The target was the transcriptional regulator YqjI from Eubacteriales, possibly a single domain of it.

Target sequence: MANRNLYRIEMLILKVLEEDDCYGYQLTQTIKEKTGGQIVLKEGTLYPVLYRLLDQGFITDRKELVGRRQTRVYYHLEPAGKEHLDKLIEDYYGLVDAIQCILGSR

Starting nanobody, numbered sequentially like the target: QVQLVESGGGLVQAGGSLRLSCAASGIDLEDSLLGWYRQAPGKERELVAGIPVDEDDTYYADSVKGRFTISRDNAKNTVYLQMNSLKPEDTAVYYCAAKKVGSSSGFYWGQGTQVTVSS

Predicted starting complex, target first:
């Protein structure tokens, strides 16, 4: 897990799930749309994070039949996941604020 | 009780192939999120291939894409990892993992099978 970005990918995933339950493709598309195309998660990045969040109990999954015979797995944010999200957000802005002390105001 | 048993590991020359198998009991792999993980000495365990329940959603880590293929045989309740064009960097203990969709349990894990790729 060698994510070198200033943000944790799980923060973005959990934040999207805070608004609505989503399936995997919907998560990547929502993040891409909300960031104006700046953040596009590859499937090889998305699923390891989802599997970890499931194992940690931060999200849950469920199967839904959509359309005639298509099954999708939707993910849902749990209370423990919301607590984790809040800490991730706090850590992110803490880092941004610390760096801004050197860079100055924009 | 859930049990996952991996087999098929061993010693192979670089460029060779191995097929790993994971036979499951106590859990229906058809209704489960499936994964193969690997852990090399001194490194963290990484997910190298997975099958979500939706058959169209297989995925692979970049390091193995095009060389490894994950598959499932529902009649045998078994998941496979076909590993081709093996490299020394693929040397690791490989673990099968499964989680029933909708279950509050986490992932179940096998005991692992050693894959060693010599130069």

All structures and effects on binding came from computational prediction, and none was measured.

Mutant 1 changed nanobody Ser105 to Arg in CDR3, and in predicted binding it roughly matched the reference, the best design so far. Neither side chain kept a steady contact with the target, which probably explained the tolerance. Nanobody Tyr59 gained a contact with target Glu43, but the starting design remained the reference.

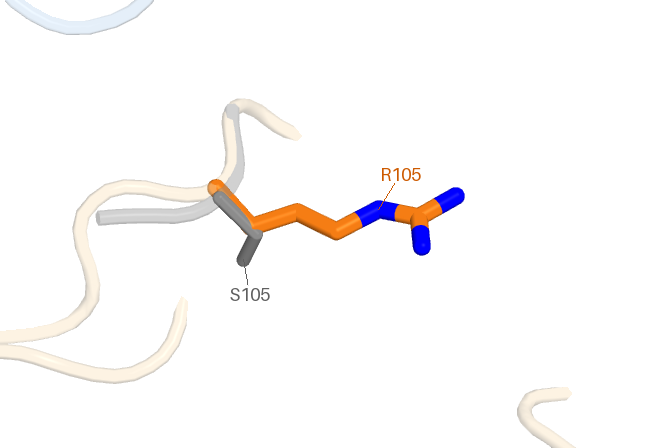
Ser105 to Arg, with no target residue near enough to draw; close-ups show old side chains in gray, new ones in orange and target residues in blue. Each close-up shows one of several predicted models, with close polar atoms joined by dashes; the description keeps to bonds found in a majority of the models.

With Gly50 changed to Gln in CDR2, mutant 2 was predicted to grip the target far more loosely than the reference. The glycine had only grazed target Tyr51, and the mutant could not be placed with confidence. There was probably too little room beside that ring for a long polar side chain.

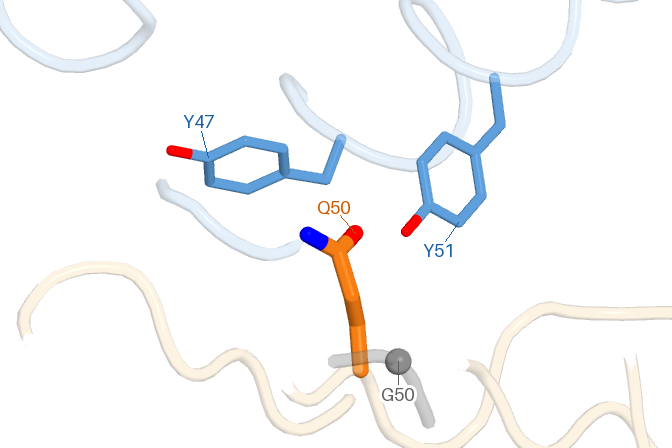
Gly50 to Gln, with target Tyr47 and Tyr51.

When Leu33 became Ile in CDR1, in mutant 3, predicted binding persisted almost unchanged. Both isomers rested against target Tyr51, so this hydrophobic contact seemed indifferent to where the side chain branched. The reference kept leucine.

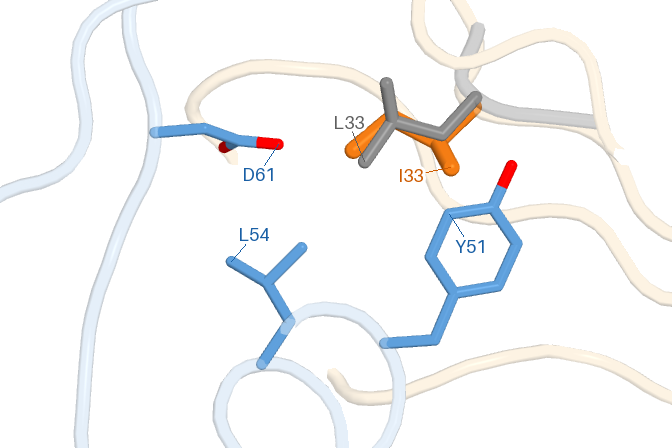
Leu33 to Ile, with target Tyr51, Leu54 and Asp61.

In mutant 4, Asp31 to Thr in CDR1 and Gly102 to Ile in CDR3 were together predicted to be highly detrimental. Asp31 had formed a salt bridge with target Lys63, and the Gly102 backbone had hydrogen-bonded to target Asp61. No reliable pose emerged. The lost charge or a branched residue cramping the loop could have been responsible.

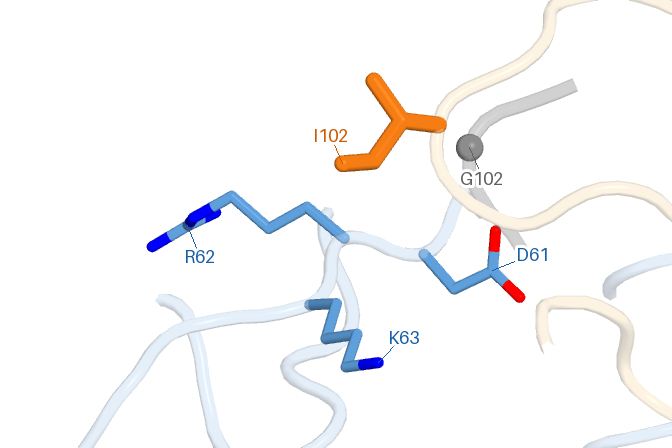
Gly102 to Ile, with target Asp61, Arg62 and Lys63.

Given Asp31 to Arg, Asp57 to Leu, Tyr59 to Trp and Gly102 to Asn, mutant 5 was expected to bind worse. Arg31 gave up the salt bridge to target Lys63, while Leu57 removed a like charge near target Glu43 but made no steady contact.

In CDR2, Trp59 covered target Gly44, Tyr47 and Pro48 as tyrosine had, and also lay against Glu43 and bonded to its backbone. Asn102 kept the bond to target Asp61 and reached Arg62 and the Lys63 backbone, although nanobody Val101 lost touch with Asp61. The added contacts evidently did not offset the costs, which could not be traced to one substitution.

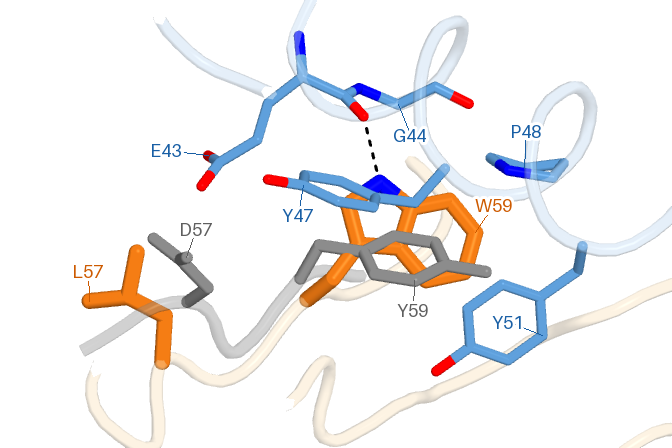
Tyr59 to Trp and Asp57 to Leu, with target Glu43, Gly44, Tyr47, Pro48 and Tyr51.

Lys99 to Gly in CDR3 pushed the predicted binding of mutant 6 sharply downward. The lysine had leaned on target Leu54 and formed a salt bridge with target Asp61, a good use of its hydrocarbon stem and charged tip. Glycine offered neither, and the complex could no longer be modelled confidently.

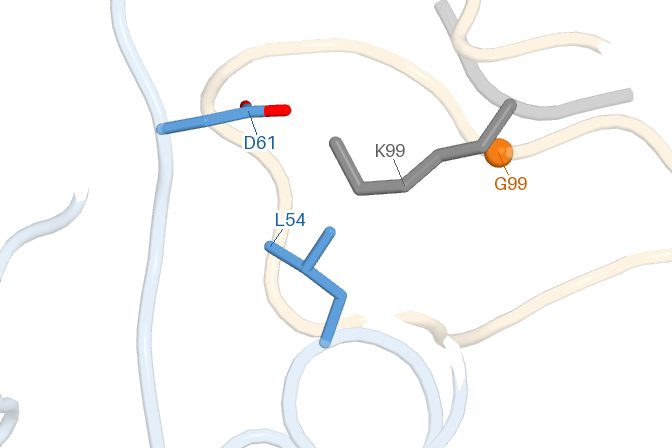
Lys99 to Gly, with target Leu54 and Asp61.

Mutant 7 changed Gly35 to Thr in CDR1 and was predicted to outperform the reference. Glycine had hardly reached target Tyr51, whereas threonine sat against it, probably filling a small gap. Nanobody Tyr59 gained a hydrogen bond to that tyrosine and a contact with target Glu43, and Leu33 reached target Val73. In exchange, nanobody Leu34 and Leu47 let go of target Tyr51, and Pro52 of target Tyr47. This mutant became the reference.

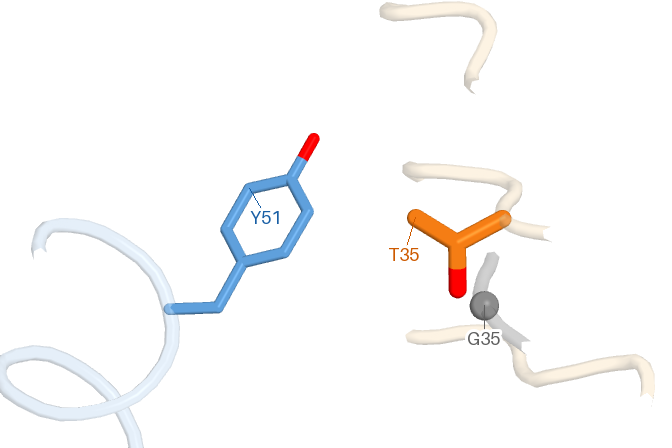
Gly35 to Thr, with target Tyr51.

Once Phe107 was changed to Leu in CDR3, mutant 8 was modelled as holding the target much more loosely. The phenyl ring had lain against target Tyr51, but leucine merely brushed target Asp55, and nanobody Leu33 lost target Val73. Hydrophobicity alone seemed insufficient here without the ring's reach and flat face.

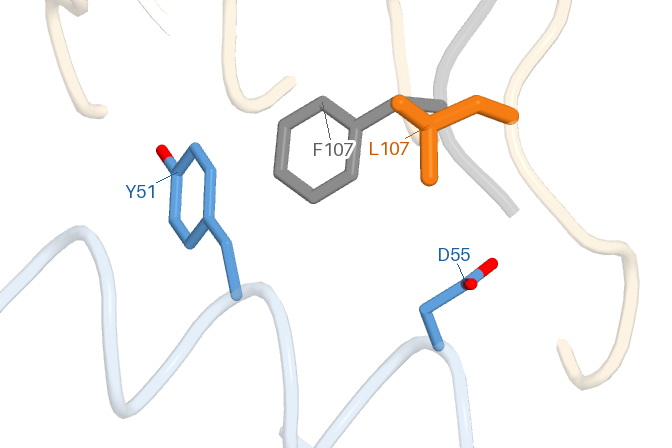
Phe107 to Leu, with target Tyr51 and Asp55.

When Tyr59 to Val and Gly102 to Arg were applied in mutant 9, predicted binding weakened greatly. Tyr59 had spanned target Glu43, Tyr47 and Tyr51, hydrogen-bonding to the last, and the Gly102 backbone had held target Asp61. The pose became uncertain. Valine was probably too short to replace the ring, though the bulky arginine may also have interfered.

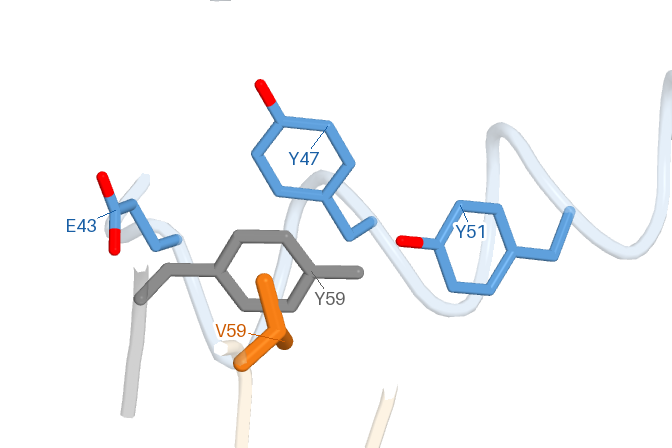
Tyr59 to Val, with target Glu43, Tyr47 and Tyr51.

For mutant 10, Leu33 to Tyr with Ser103 to Asp in CDR3 was computed to be detrimental. Tyr33 kept target Tyr51, traded Val73 for Leu54 and Asp61, and hydrogen-bonded to Asp61. Residue 103 only skimmed target Asp61 in either form. The contacts did not explain the decline, although crowding by the ring or repulsion between the aspartates was possible.

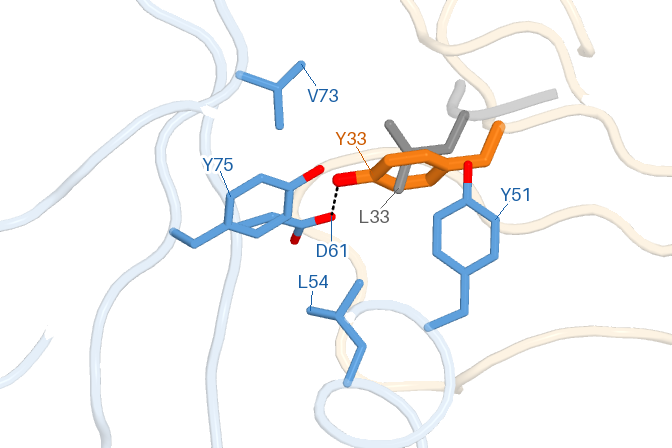
Leu33 to Tyr, with target Tyr51, Leu54, Asp61, Val73 and Tyr75.

Given Asp54 to Lys, Tyr59 to Asp, Gly102 to Ser and Phe107 to Asp, mutant 11 was predicted to bind far worse. Asp54 in CDR2 had been only marginally near target Gln70 and Thr71, and Gly102 had bonded to target Asp61. Both replaced rings had touched target Tyr51. No dependable pose was found, plausibly because aspartates suited neither that aromatic surface nor its acidic neighbours.

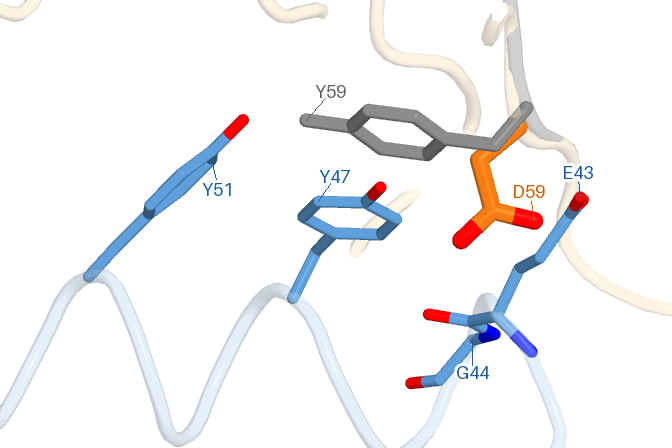
Tyr59 to Asp, laid onto the reference pose, with target Glu43, Gly44, Tyr47 and Tyr51.

In mutant 12, Val53 to Lys, Tyr59 to Glu, Gly102 to Glu and Ser103 to Thr drove predicted binding steeply downward. The nanobody docked differently. Lys53 in CDR2 lost valine's contacts with target Lys63, Thr71 and Val73, which Thr103 now faintly touched. Glu59 left the target's Tyr47 and Tyr51 for Lys42, Gly44 and Thr45. Glu102 moved from target Asp61 to Tyr23, Tyr25 and Val73, close to the like charge of Glu43. The new hydrogen bonds in this pose apparently could not replace the original interface.

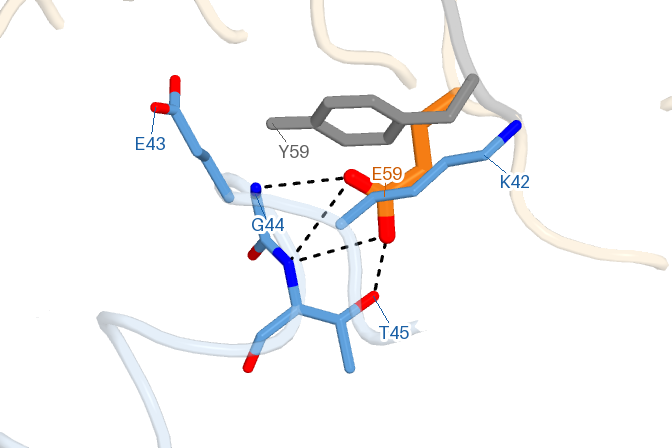
Tyr59 to Glu, with the old binder laid onto the new pose, and target Lys42, Glu43, Gly44 and Thr45.

Mutant 13 combined Val101 to His and Ser104 to Val in CDR3, and its predicted binding surpassed the reference. Val101 had lain across target Asp61, Arg62, Lys63 and Val73. Histidine kept Asp61 and Lys63 and used its polar ring to hydrogen-bond to the aspartate. Val104 met target Thr60 and Glu78, where serine had held nothing steadily.

The pose shifted, and the Gly102 backbone paired with that of target Asp61. Nanobody Leu47 regained target Tyr51, Tyr59 exchanged it for Gly44, and Leu33 lost target Val73. Both substitutions were carried forward, with their separate contributions unresolved.

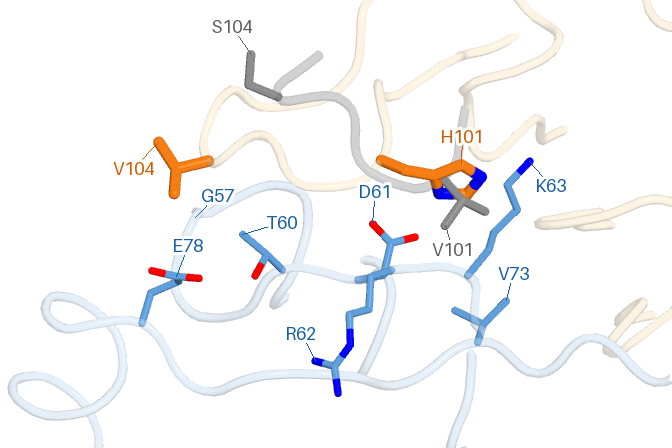
Val101 to His and Ser104 to Val, with target Thr60, Asp61, Lys63 and Glu78 among the residues drawn.

With Thr35 to Gly, Pro52 to Ile, Val53 to Ala and Ser105 to Arg, mutant 14 was expected to grip more tightly than the reference. In CDR2, Ile52 kept proline's contact with target Val73 and extended to Tyr47. Ala53 replaced valine's packing against target Lys63 with a backbone hydrogen bond and settled against Thr71 and Arg72, while nanobody Asp54 bonded to Thr71. The smaller side chain may have let the loop approach more closely.

Gly35 gave up threonine's packing against target Tyr51, but the nanobody's Leu34 backbone bond to it returned. His101 lost its packing against target Asp61, and Arg105 made no steady contact. No substitution could be credited alone, and all four entered the reference.

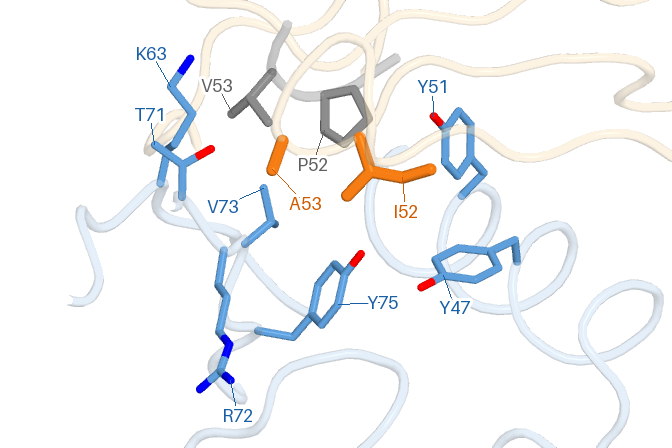
Val53 to Ala and Pro52 to Ile, with target Tyr47, Lys63, Thr71, Arg72 and Val73 among the residues drawn.

When Tyr59 to Phe and His101 to Leu were introduced in mutant 15, predicted binding weakened. Phe59 kept target Glu43 and Tyr47 but exchanged Gly44 and Pro48 for Tyr51. Leu101 touched target Lys63 and Val73 without bonding to Asp61. Nanobody Ala53 lost its hold on target Lys63 and Arg72, and Asp54 its bond to Thr71. New contacts from nanobody Asp31 to target Lys63, and from Ile51 and Ile52 to target Tyr51, apparently did not compensate. Either substitution could have unsettled CDR2.

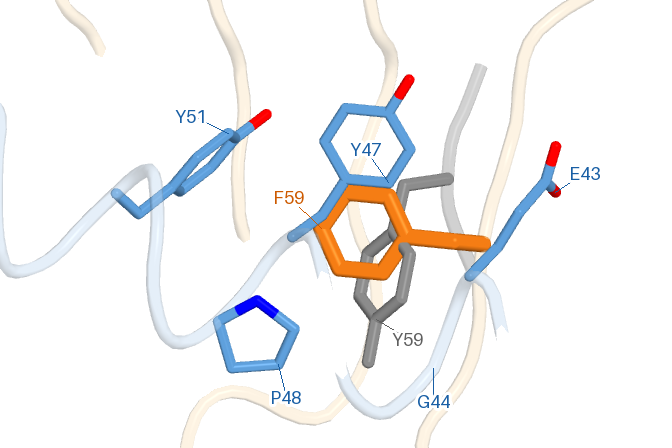
Tyr59 to Phe, with target Glu43, Gly44, Tyr47, Pro48 and Tyr51.

Val104 to Ser, in mutant 16, was predicted to be about neutral. Valine's contacts with target Thr60 and Glu78 dwindled to a slight touch on Thr60, so they appeared dispensable. This hinted that histidine had mattered more in mutant 13, although the background had since changed. The reference kept valine.

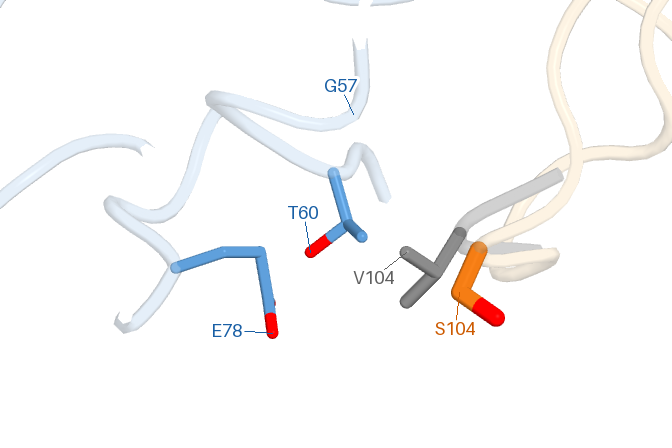
Val104 to Ser, with target Gly57, Thr60 and Glu78.

Given His101 to Tyr, mutant 17 was expected to bind much as the reference did. Tyrosine lay against target Asp61 and Lys63 without histidine's hydrogen bond, and nanobody Ala53 lost target Arg72. The bond therefore seemed replaceable by ring packing. Histidine was retained.

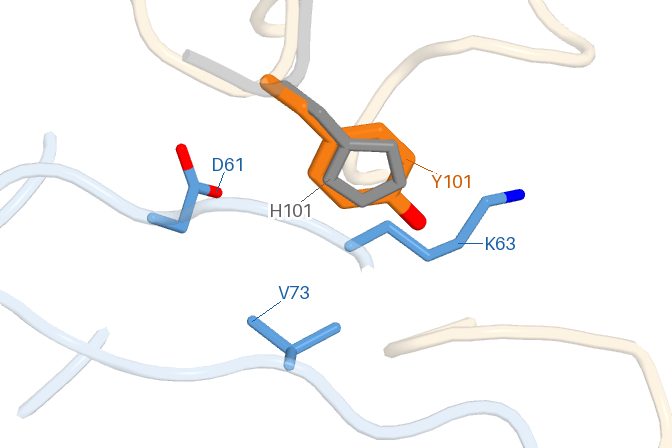
His101 to Tyr, with target Asp61, Lys63 and Val73.

Mutant 14 was the best design overall, with a confidently modelled interface and far better predicted binding than the start. It carried Pro52 to Ile, Val53 to Ala, Val101 to His, Ser104 to Val and Ser105 to Arg.

Final nanobody: QVQLVESGGGLVQAGGSLRLSCAASGIDLEDSLLGWYRQAPGKERELVAGIIADEDDTYYADSVKGRFTISRDNAKNTVYLQMNSLKPEDTAVYYCAAKKHGSVRGFYWGQGTQVTVSS

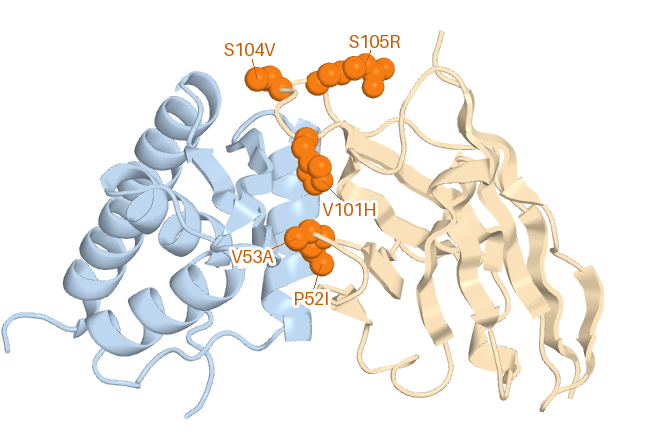
The final complex, with the target in pale blue, the nanobody in pale orange and side chains that differ from the start as orange spheres.

The predictions favored a nanobody that covered the target's helical patch of Tyr47, Pro48 and Tyr51 with aromatic and aliphatic side chains: Phe107, Tyr59, Leu or Ile at 33, framework Leu47 and Ile52. Small residues suited the positions close to target Tyr51, with Gly at 50 and Gly or Thr at 35.

Along the target's strands, they favored nanobody Lys99 paired with target Asp61, His or Tyr at 101, and backbone hydrogen bonds from Gly102 to target Asp61 and from Ala53 to target Lys63. Nanobody positions 104 and 105 were permissive.

The clearest things to avoid were removing the Lys99 side chain, trading the Phe107 ring for leucine and putting glutamine at 50. Every mutant that replaced Tyr59 or Gly102 was also predicted to bind worse, though always alongside other substitutions, and additional hydrogen bonds did not by themselves make a better design.